Nanobody variants against an actinomycete MoaB/Mog domain-containing protein

This site mixes charged and polar loops with hydrophobic residues from neighbouring strands and helices. A binder has to cover the nonpolar surface while compensating for the water it strips from any polar groups it buries. The target is a MoaB/Mog domain-containing protein from Actinomycetes, and the binder is a 116-residue nanobody.

Target sequence: MSSEDYTMPENLTGLVIVASTRAARGVYEDKSGPIAVEWLRSRGFDTPDAVVIEDRDIVEYFNTLVTEGKKNGNLPTFILTSGGTGLNSDDQTVEAVRPHLDKEVPGIMHAFWMNGLKNVPAAVLSRGVAGVIDRTFVMTLPGSRGGVKDGVATLDPLVEHICRQMEDYHDH

Starting nanobody: QLQLVESGGGLVQAGGSMRLSCAASGSRSAALMGWHRQAPGKQRELVAAIGRRKTNYDDSVKGRFTISRDNTKNTVYLQMNSLKVEDTAVYYCARINIGYGKPDYWGQGTQVTVSS

Co-folded model of the target and the binder:
């Protein structure tokens, strides 16, 4: 069997985490998380509805997710976040995620920012990180619907490549 | 849209064996799945869980119970060996929401009764 016969594993799982205090408190319905959830589902990832949490809780939430997920083998294949990537004091998502990354993949973030620049000069003000925790790919996305759409569009041609490398796939 | 249907319960003598099945429809069975049980007058407790790469067991069933899955049938199994009277309970299949760490879908349950 050659590398041309690689197919994505049947057991792909996804998780979308939305950092938004107003959405978490029910001030309005989050509309960015569903875009990422639907994209993951469309690519074959078994993905629940997005987790919506307050900005102040993202660091502790992510620490617990990673610690327990590693312990129990429950980390999903892909984690996407939305929100908390700007310059405000409440924006803590990058700080929550980056310390856990075993490997960063800055080229993905550069592609994301370059795509955003085609439409919006301020796209480069969105801080972000993409990388791997164990066998889990993680990417932080802005809180806007457009930012999430740009993020999943950036990832769409890469999904199989990312999965192959995380599974240590080898040509037989 | 996810539905979970348990089967395989019934009456069994202490020391015996039984296999429970949980058929999932409306979604993939690749997610984190668990078997829980509720004895009369007690709270529902996790017995075993199966994720992408690992299985986990409550200490009271380690070495006696085995959780497994068949993705071609969208089915999760609980093989129960060396059954004890204290294993008597209603057994529930659940999908565990990875993001919240709690079940988000439950089956109807299947009764397991272990007689002495």
């Amino acid at each position: 069997m050659s590398s041309e016969d690689y197919t994505m594993p049947e057991n792909l799982t996804g998780l979308v985490i939305v950092a938004s205090t107003r959405a978490a408190r029910g001030v309005y319905e989050d509309k960015s998380g569903p875009i990422a959830v639907e994209w993951l589902r469309s690519r074959g990832f078994d993905t629940p509805d997005a987790v919506v949490i307050e900005d102040r809780d993202i660091v502790e939430y992510f620490n617990t997710l990673v610690t327990e997920g590693k312990k129990n083998g429950n980390l999903p294949t892909f984690i996407l976040t939305s929100g908390g990537t700007g310059l405000n004091s409440d924006d803590q998502t990058v700080e929550a995620v980056r310390p856990h990354l075993d490997k960063e993949v800055p080229g993905i973030m550069h592609a994301f920012w370059m795509n955003g620049l085609k439409n919006v000069p301020a796209a480069v003000l969105s801080r972000g990180v993409a990388g791997v925790i164990d066998r889990t790919f993680v990417m932080t996305l802005p809180g806007s619907r457009g930012g999430v759409k740009d993020g999943v569009a950036t990832l769409d041609p890469l999904v199989e490549h990312i999965c192959r490398q995380m599974e240590d796939y080898h040509d037989h | 849209q996810l539905q979970l249907v348990e089967s395989g319960g019934g009456l069994v003598q202490a020391g015996g064996s039984m296999r429970l099945s949980c058929a999932a429809s409306g979604s993939r069975s690749a997610a984190l799945m668990g078997w829980h049980r509720q004895a009369p007058g007690k709270q529902r407790e996790l017995v075993a869980a199966i994720g992408r790469r690992k299985t986990n067991y409550d200490d009271s069933v380690k070495g006696r119970f085995t959780i497994s899955r068949d993705n071609t049938k969208n089915t999760v199994y609980l093989q129960m060996n060396s059954l004890k009277v204290e294993d008597t309970a209603v057994y529930y299949c659940a999908r565990i929401n990875i993001g919240y760490g709690k079940p988000d879908y439950w089956g109807q349950g299947t009764q397991v009764t272990v007689s002495s």

All structures and outcomes here come from computer predictions, and none is measured in an experiment. Numbering runs sequentially along each chain and follows no antibody scheme. Each trial edits the reference, meaning the best design so far, and is compared with it.

Trial 1 makes two CDR2 edits, R52N and K54G. Binder R52 hydrogen-bonds to target T77 and forms a salt bridge with E167, while binder K54 bonds to the target backbone at K70 and K71 and rests against N72 and G73. The modelled interface improves, and this variant becomes the reference. N52 hydrogen-bonds to target T13, and the backbones of binder R53 and G54 both bond to that of target G73. R53 also reaches the backbone of target R135. Target D46 loses its salt bridge with binder R95 but gains a hydrogen bond from binder S29. Smaller side chains may let CDR2 sit closer, though the two edits are not separated here.

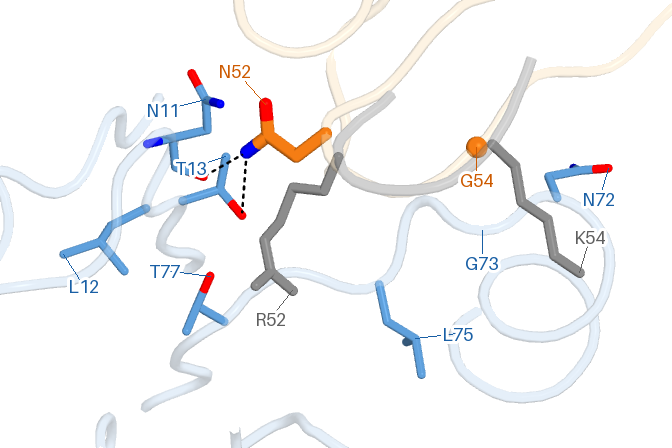
R52N and K54G near target T13, N72, G73 and T77, with old side chains gray, new ones orange and target residues blue. These views use one predicted model apiece and draw its polar contacts as dashes; the discussion ignores those that don't recur across predictions.

Trial 2 tries N52I, replacing the amide that bonds to target T13 with a branched hydrocarbon. The modelled interface deteriorates sharply, and the nanobody can no longer be placed reliably, so there are no new contacts to read. Isoleucine is close to asparagine in size, which suggests that the position needs hydrogen bonding or tolerates branching near the backbone poorly.

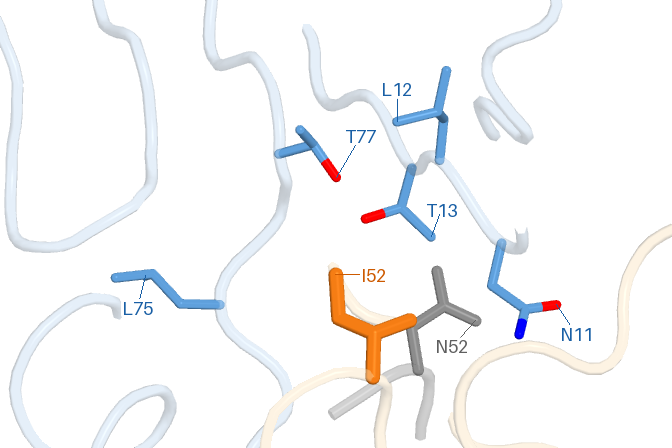
N52I with target N11, L12, T13, L75 and T77.

In trial 3 the edit is R53G. The arginine lies against target G73 and R135 and hydrogen-bonds to the backbone of each, although its positive charge sits near that of R135. The result is a large deterioration, with no dependable model of the complex. The arginine's contacts probably outweigh any repulsion, and a second glycine beside binder G54 may leave the loop too flexible.

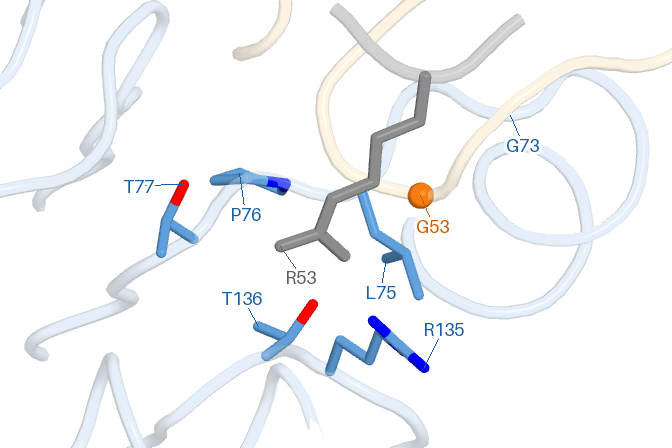
R53G with target G73, P76, T77 and R135.

Trial 4 moves to CDR1 with L32S, where the leucine leans on target N74. The modelled interface deteriorates. Serine does hydrogen-bond to N74, and binder N52 gains a bond to the backbone of target L75, but the backbone link between binder G54 and target G73 disappears. The new bonds apparently fail to repay that loss and the missing leucine bulk.

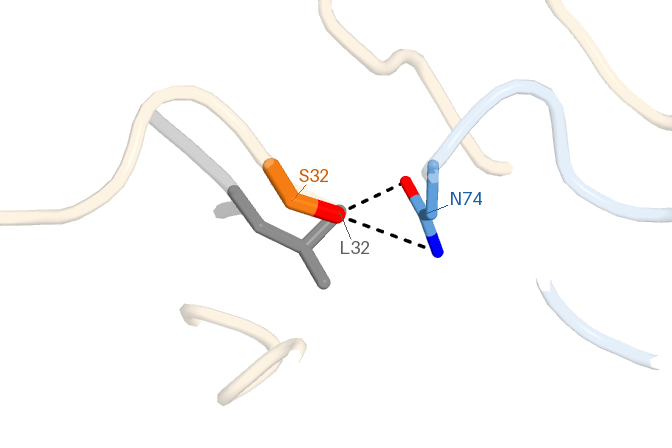
L32S beside target N74.

Trial 5 combines N52R with G99A in CDR3. N52 bonds to target T13, and G99 uses its backbone to bond to target Y61. Together the edits make the modelled interface much worse and leave the binding position uncertain. Arginine could crowd CDR2, and alanine could restrict a backbone shape available to glycine, but this trial cannot divide the blame.

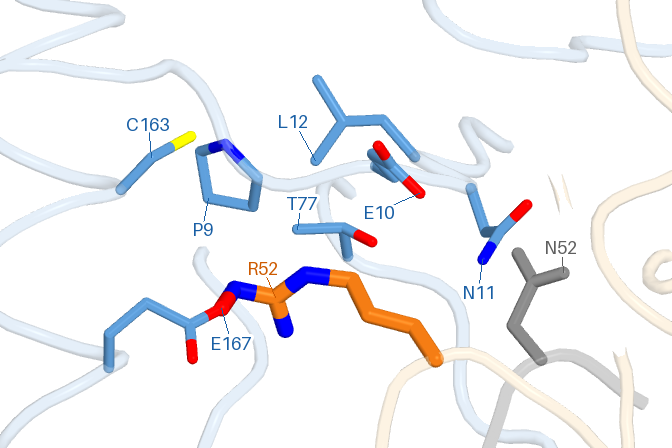
N52R with target N11, L12, T77 and E167.

Trial 6 introduces S29N and L32N in CDR1. Beforehand, S29 hydrogen-bonds to target D46 and L32 contacts target N74. The modelled interface improves, so both edits are carried forward. N29 rests against D46, while N32 only grazes target T13, D46 and N74. The gains appear elsewhere: binder A31 meets target N11, binder N52 bonds to the backbone of target L75, and nanobody framework residue N71 bonds to target E10. The pair may work by letting the whole nanobody settle a little differently.

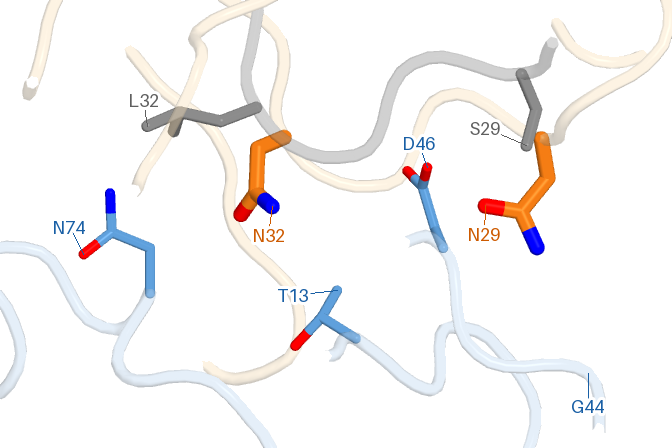
S29N and L32N with target T13, G44, D46 and N74.

Trial 7 pairs R53S with G54S. Both old residues bond backbone to backbone with target G73, and R53 also contacts target R135 and, in this reference, forms a salt bridge with target E167. A steep deterioration of the modelled interface follows. S54 still bonds to the G73 backbone, but S53 hardly reaches G73 and has no contact with R135 or E167. Serine is probably too short to do the arginine's job, although replacing the glycine may also cost something.

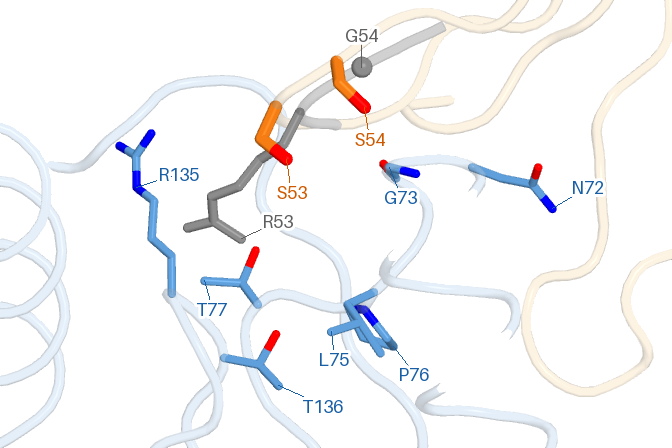
R53S and G54S with target N72, G73, T77 and R135.

Trial 8 tests N52R alone. The asparagine fits against target N11 and T13 and hydrogen-bonds to T13, T77 and the L75 backbone. The modelled interface deteriorates greatly. Arginine keeps a bond to T77 and adds a salt bridge with target E167, but the T13 and L75 bonds go, as does the link from binder G54 to target G73. A favorable charge pair seems poor compensation for the close fit of a short amide.

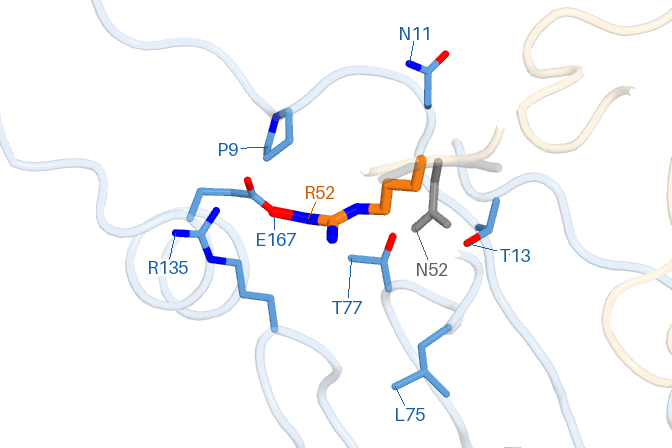
N52R with target N11, T13, L75, T77 and E167.

Trial 9 makes G101F in CDR3, at a glycine with no consistent target contact. The modelled interface improves, and F101 joins the reference. Its ring lies against Y61, T64 and L65 on a target helix, while binder N56 loses touch with target N72. The likely benefit is burial of a largely hydrophobic patch that glycine has no side chain to reach.

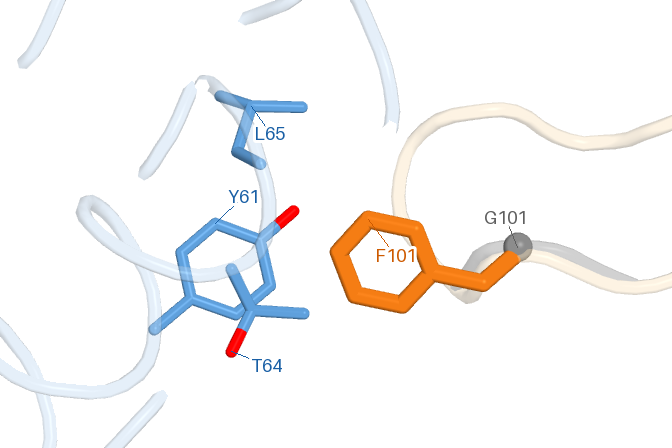
G101F with target Y61, T64 and L65.

Trial 10 brings together S27K and G99S. S27 has no lasting contact with the target, and G99 makes its backbone bond to target Y61. The modelled interface is far poorer. K27 finds no steady partner and S99 keeps the Y61 bond, so the contacts at the edited positions do not explain the result. Farther off, binder A31 loses its backbone bond to target D46 and binder N52 its bond to target L75, suggesting a shift that either edit could cause.

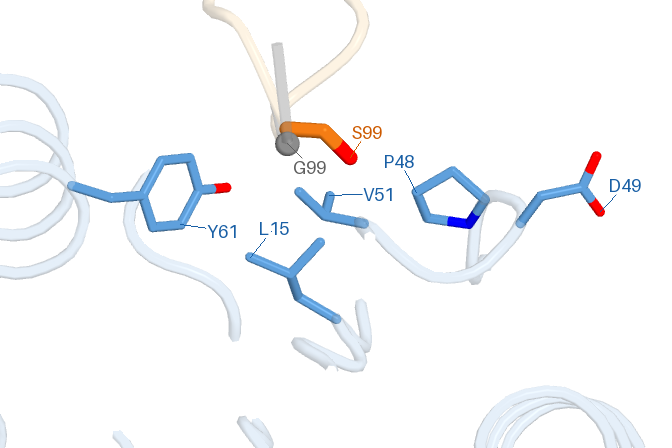
G99S with target L15, P48, V51 and Y61.

Trial 11 changes two neighbours, N52R and R53Y. N52 engages target N11, T13 and L75, and R53 engages target G73, R135 and E167. The modelled interface deteriorates by a wide margin. R52 takes over the E167 salt bridge but lacks the T13 and L75 bonds. Y53 keeps the G73 backbone bond and lies against R135, and framework R69 of the nanobody loses its bond to target N11. Moving the positive charge one position along appears to preserve the ion pair at the expense of the surrounding hydrogen bonds.

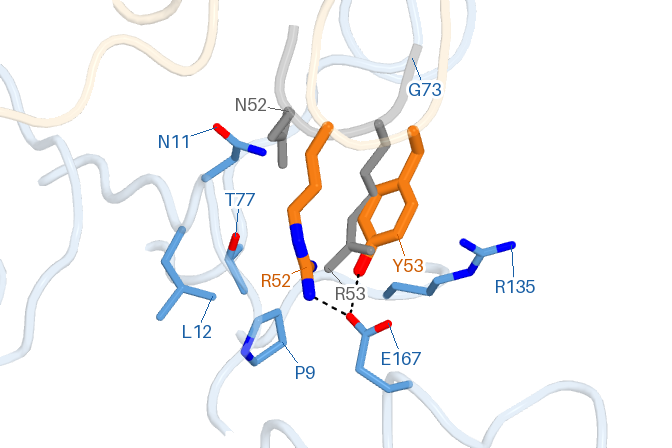
N52R and R53Y with target N11, G73, R135 and E167.

Trial 12 is N32L, which restores the starting leucine where asparagine only brushes target T13, D46 and N74. This causes a large deterioration in the modelled interface. Leucine regains its contact with N74, but the nanobody framework loses its bonds from R69 to target N11 and from N71 to target E10. Asparagine therefore matters despite its light contact. Since serine fares worse than leucine in an earlier reference, polarity alone is an unlikely explanation, and the amide's size and shape may help set how the nanobody sits.

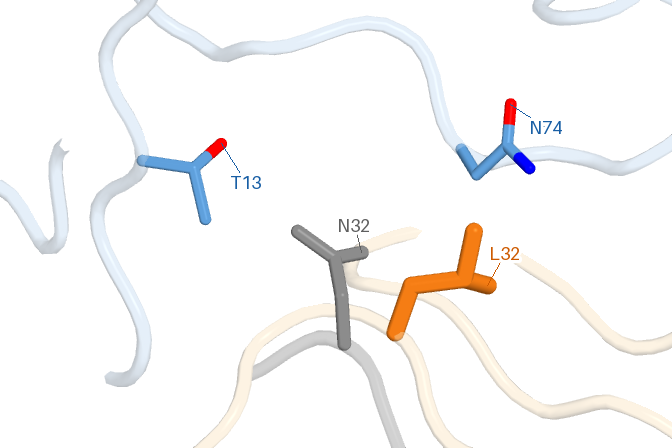
N32L with target T13 and N74.

Trial 13 applies N52R to the reference that now carries F101, again replacing the contacts with target N11, T13 and L75. The modelled interface deteriorates severely. R52 is well connected, bonding to target T77 and the backbones of G73 and R135 and pairing with E167. However, binder R53 loses its own E167 salt bridge, and binder A31 and G54 lose their backbone bonds to the target. The long side chain seems to win its contacts by disturbing others.

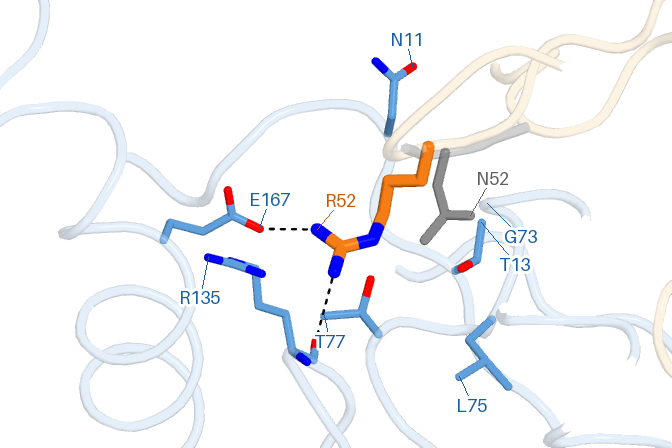
N52R with target T13, G73, T77, R135 and E167.

Trial 14 edits CDR1 with R28I and N29S. R28 makes only glancing contact with target R41 and G44, and N29 rests on target D46. The modelled interface comes out much worse. I28 has no stable contact, and S29 just skims target N11. Binder A30 gains contacts with N11 and D46, but the bonds from binder A31 to D46 and from binder N52 to target L75 are lost. CDR1 has probably shifted, with neither edit identifiable as the cause.

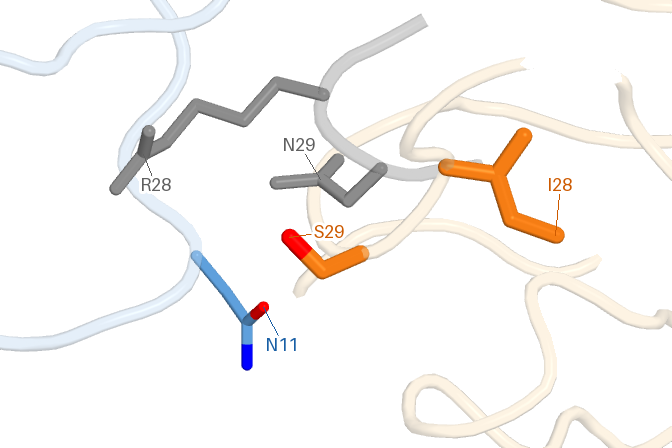
R28I and N29S near target N11, with the old binder laid onto the new pose.

Trial 15 makes R53P, at the arginine that bonds to the target backbone at G73 and R135 and pairs with E167. The modelled interface deteriorates heavily. Proline makes only faint contact with G73, and binder N52 trades its bonds to target T13 and L75 for one to the N11 backbone. Proline lacks a backbone NH, a charge and arginine's reach, and its rigid ring may also distort the loop.

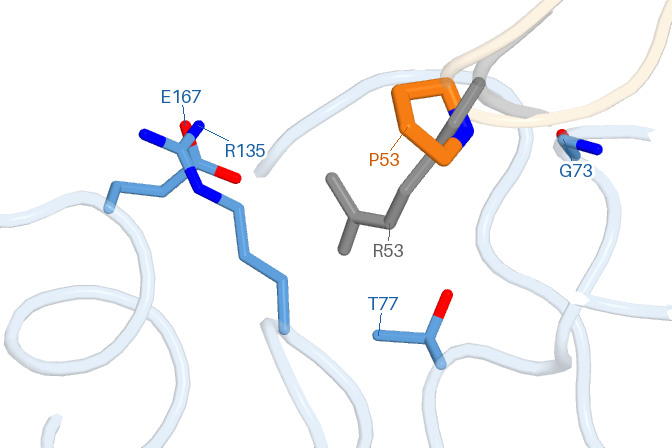
R53P with target G73, T77, R135 and E167.

The best design overall is the one from trial 9, carrying S29N, L32N, R52N, K54G and G101F. Its interface is confidently predicted and is modelled as far better than that of the start.

Final nanobody: QLQLVESGGGLVQAGGSMRLSCAASGSRNAANMGWHRQAPGKQRELVAAIGNRGTNYDDSVKGRFTISRDNTKNTVYLQMNSLKVEDTAVYYCARINIGYFKPDYWGQGTQVTVSS

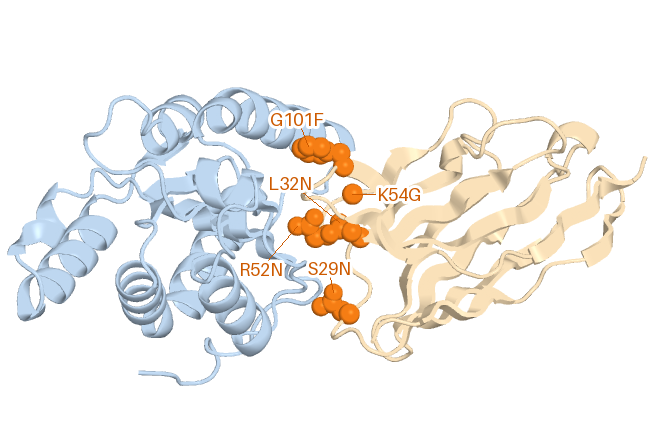
The whole final complex, with the target pale blue, the binder pale orange and side chains that differ from the start as orange spheres.

The predictions favor a binder whose CDR2 fits closely against the target. That means asparagine at 52 for target T13 and the L75 backbone, arginine at 53 for target R135 and E167, and probably glycine at 54 beside target G73, though that position is never varied alone. In CDR1 they favor asparagine at 32 and, less certainly, at 29, with the A31 backbone bonded to target D46 and framework R69 and N71 reaching the target's E10 and N11 loop. In CDR3 they favor phenylalanine at 101 over target Y61, T64 and L65. Binder N97, I98 and Y100 cover target P48, P76 and V51, and G99 is a reasonable residue to keep, although it is only changed alongside other edits.

The choices they disfavor are arginine or isoleucine at binder position 52, glycine or proline at 53 (and possibly serine or tyrosine), and leucine or serine at 32. On this target, a new salt bridge or hydrogen bond is not expected to strengthen binding if it displaces the backbone hydrogen bonds already in place.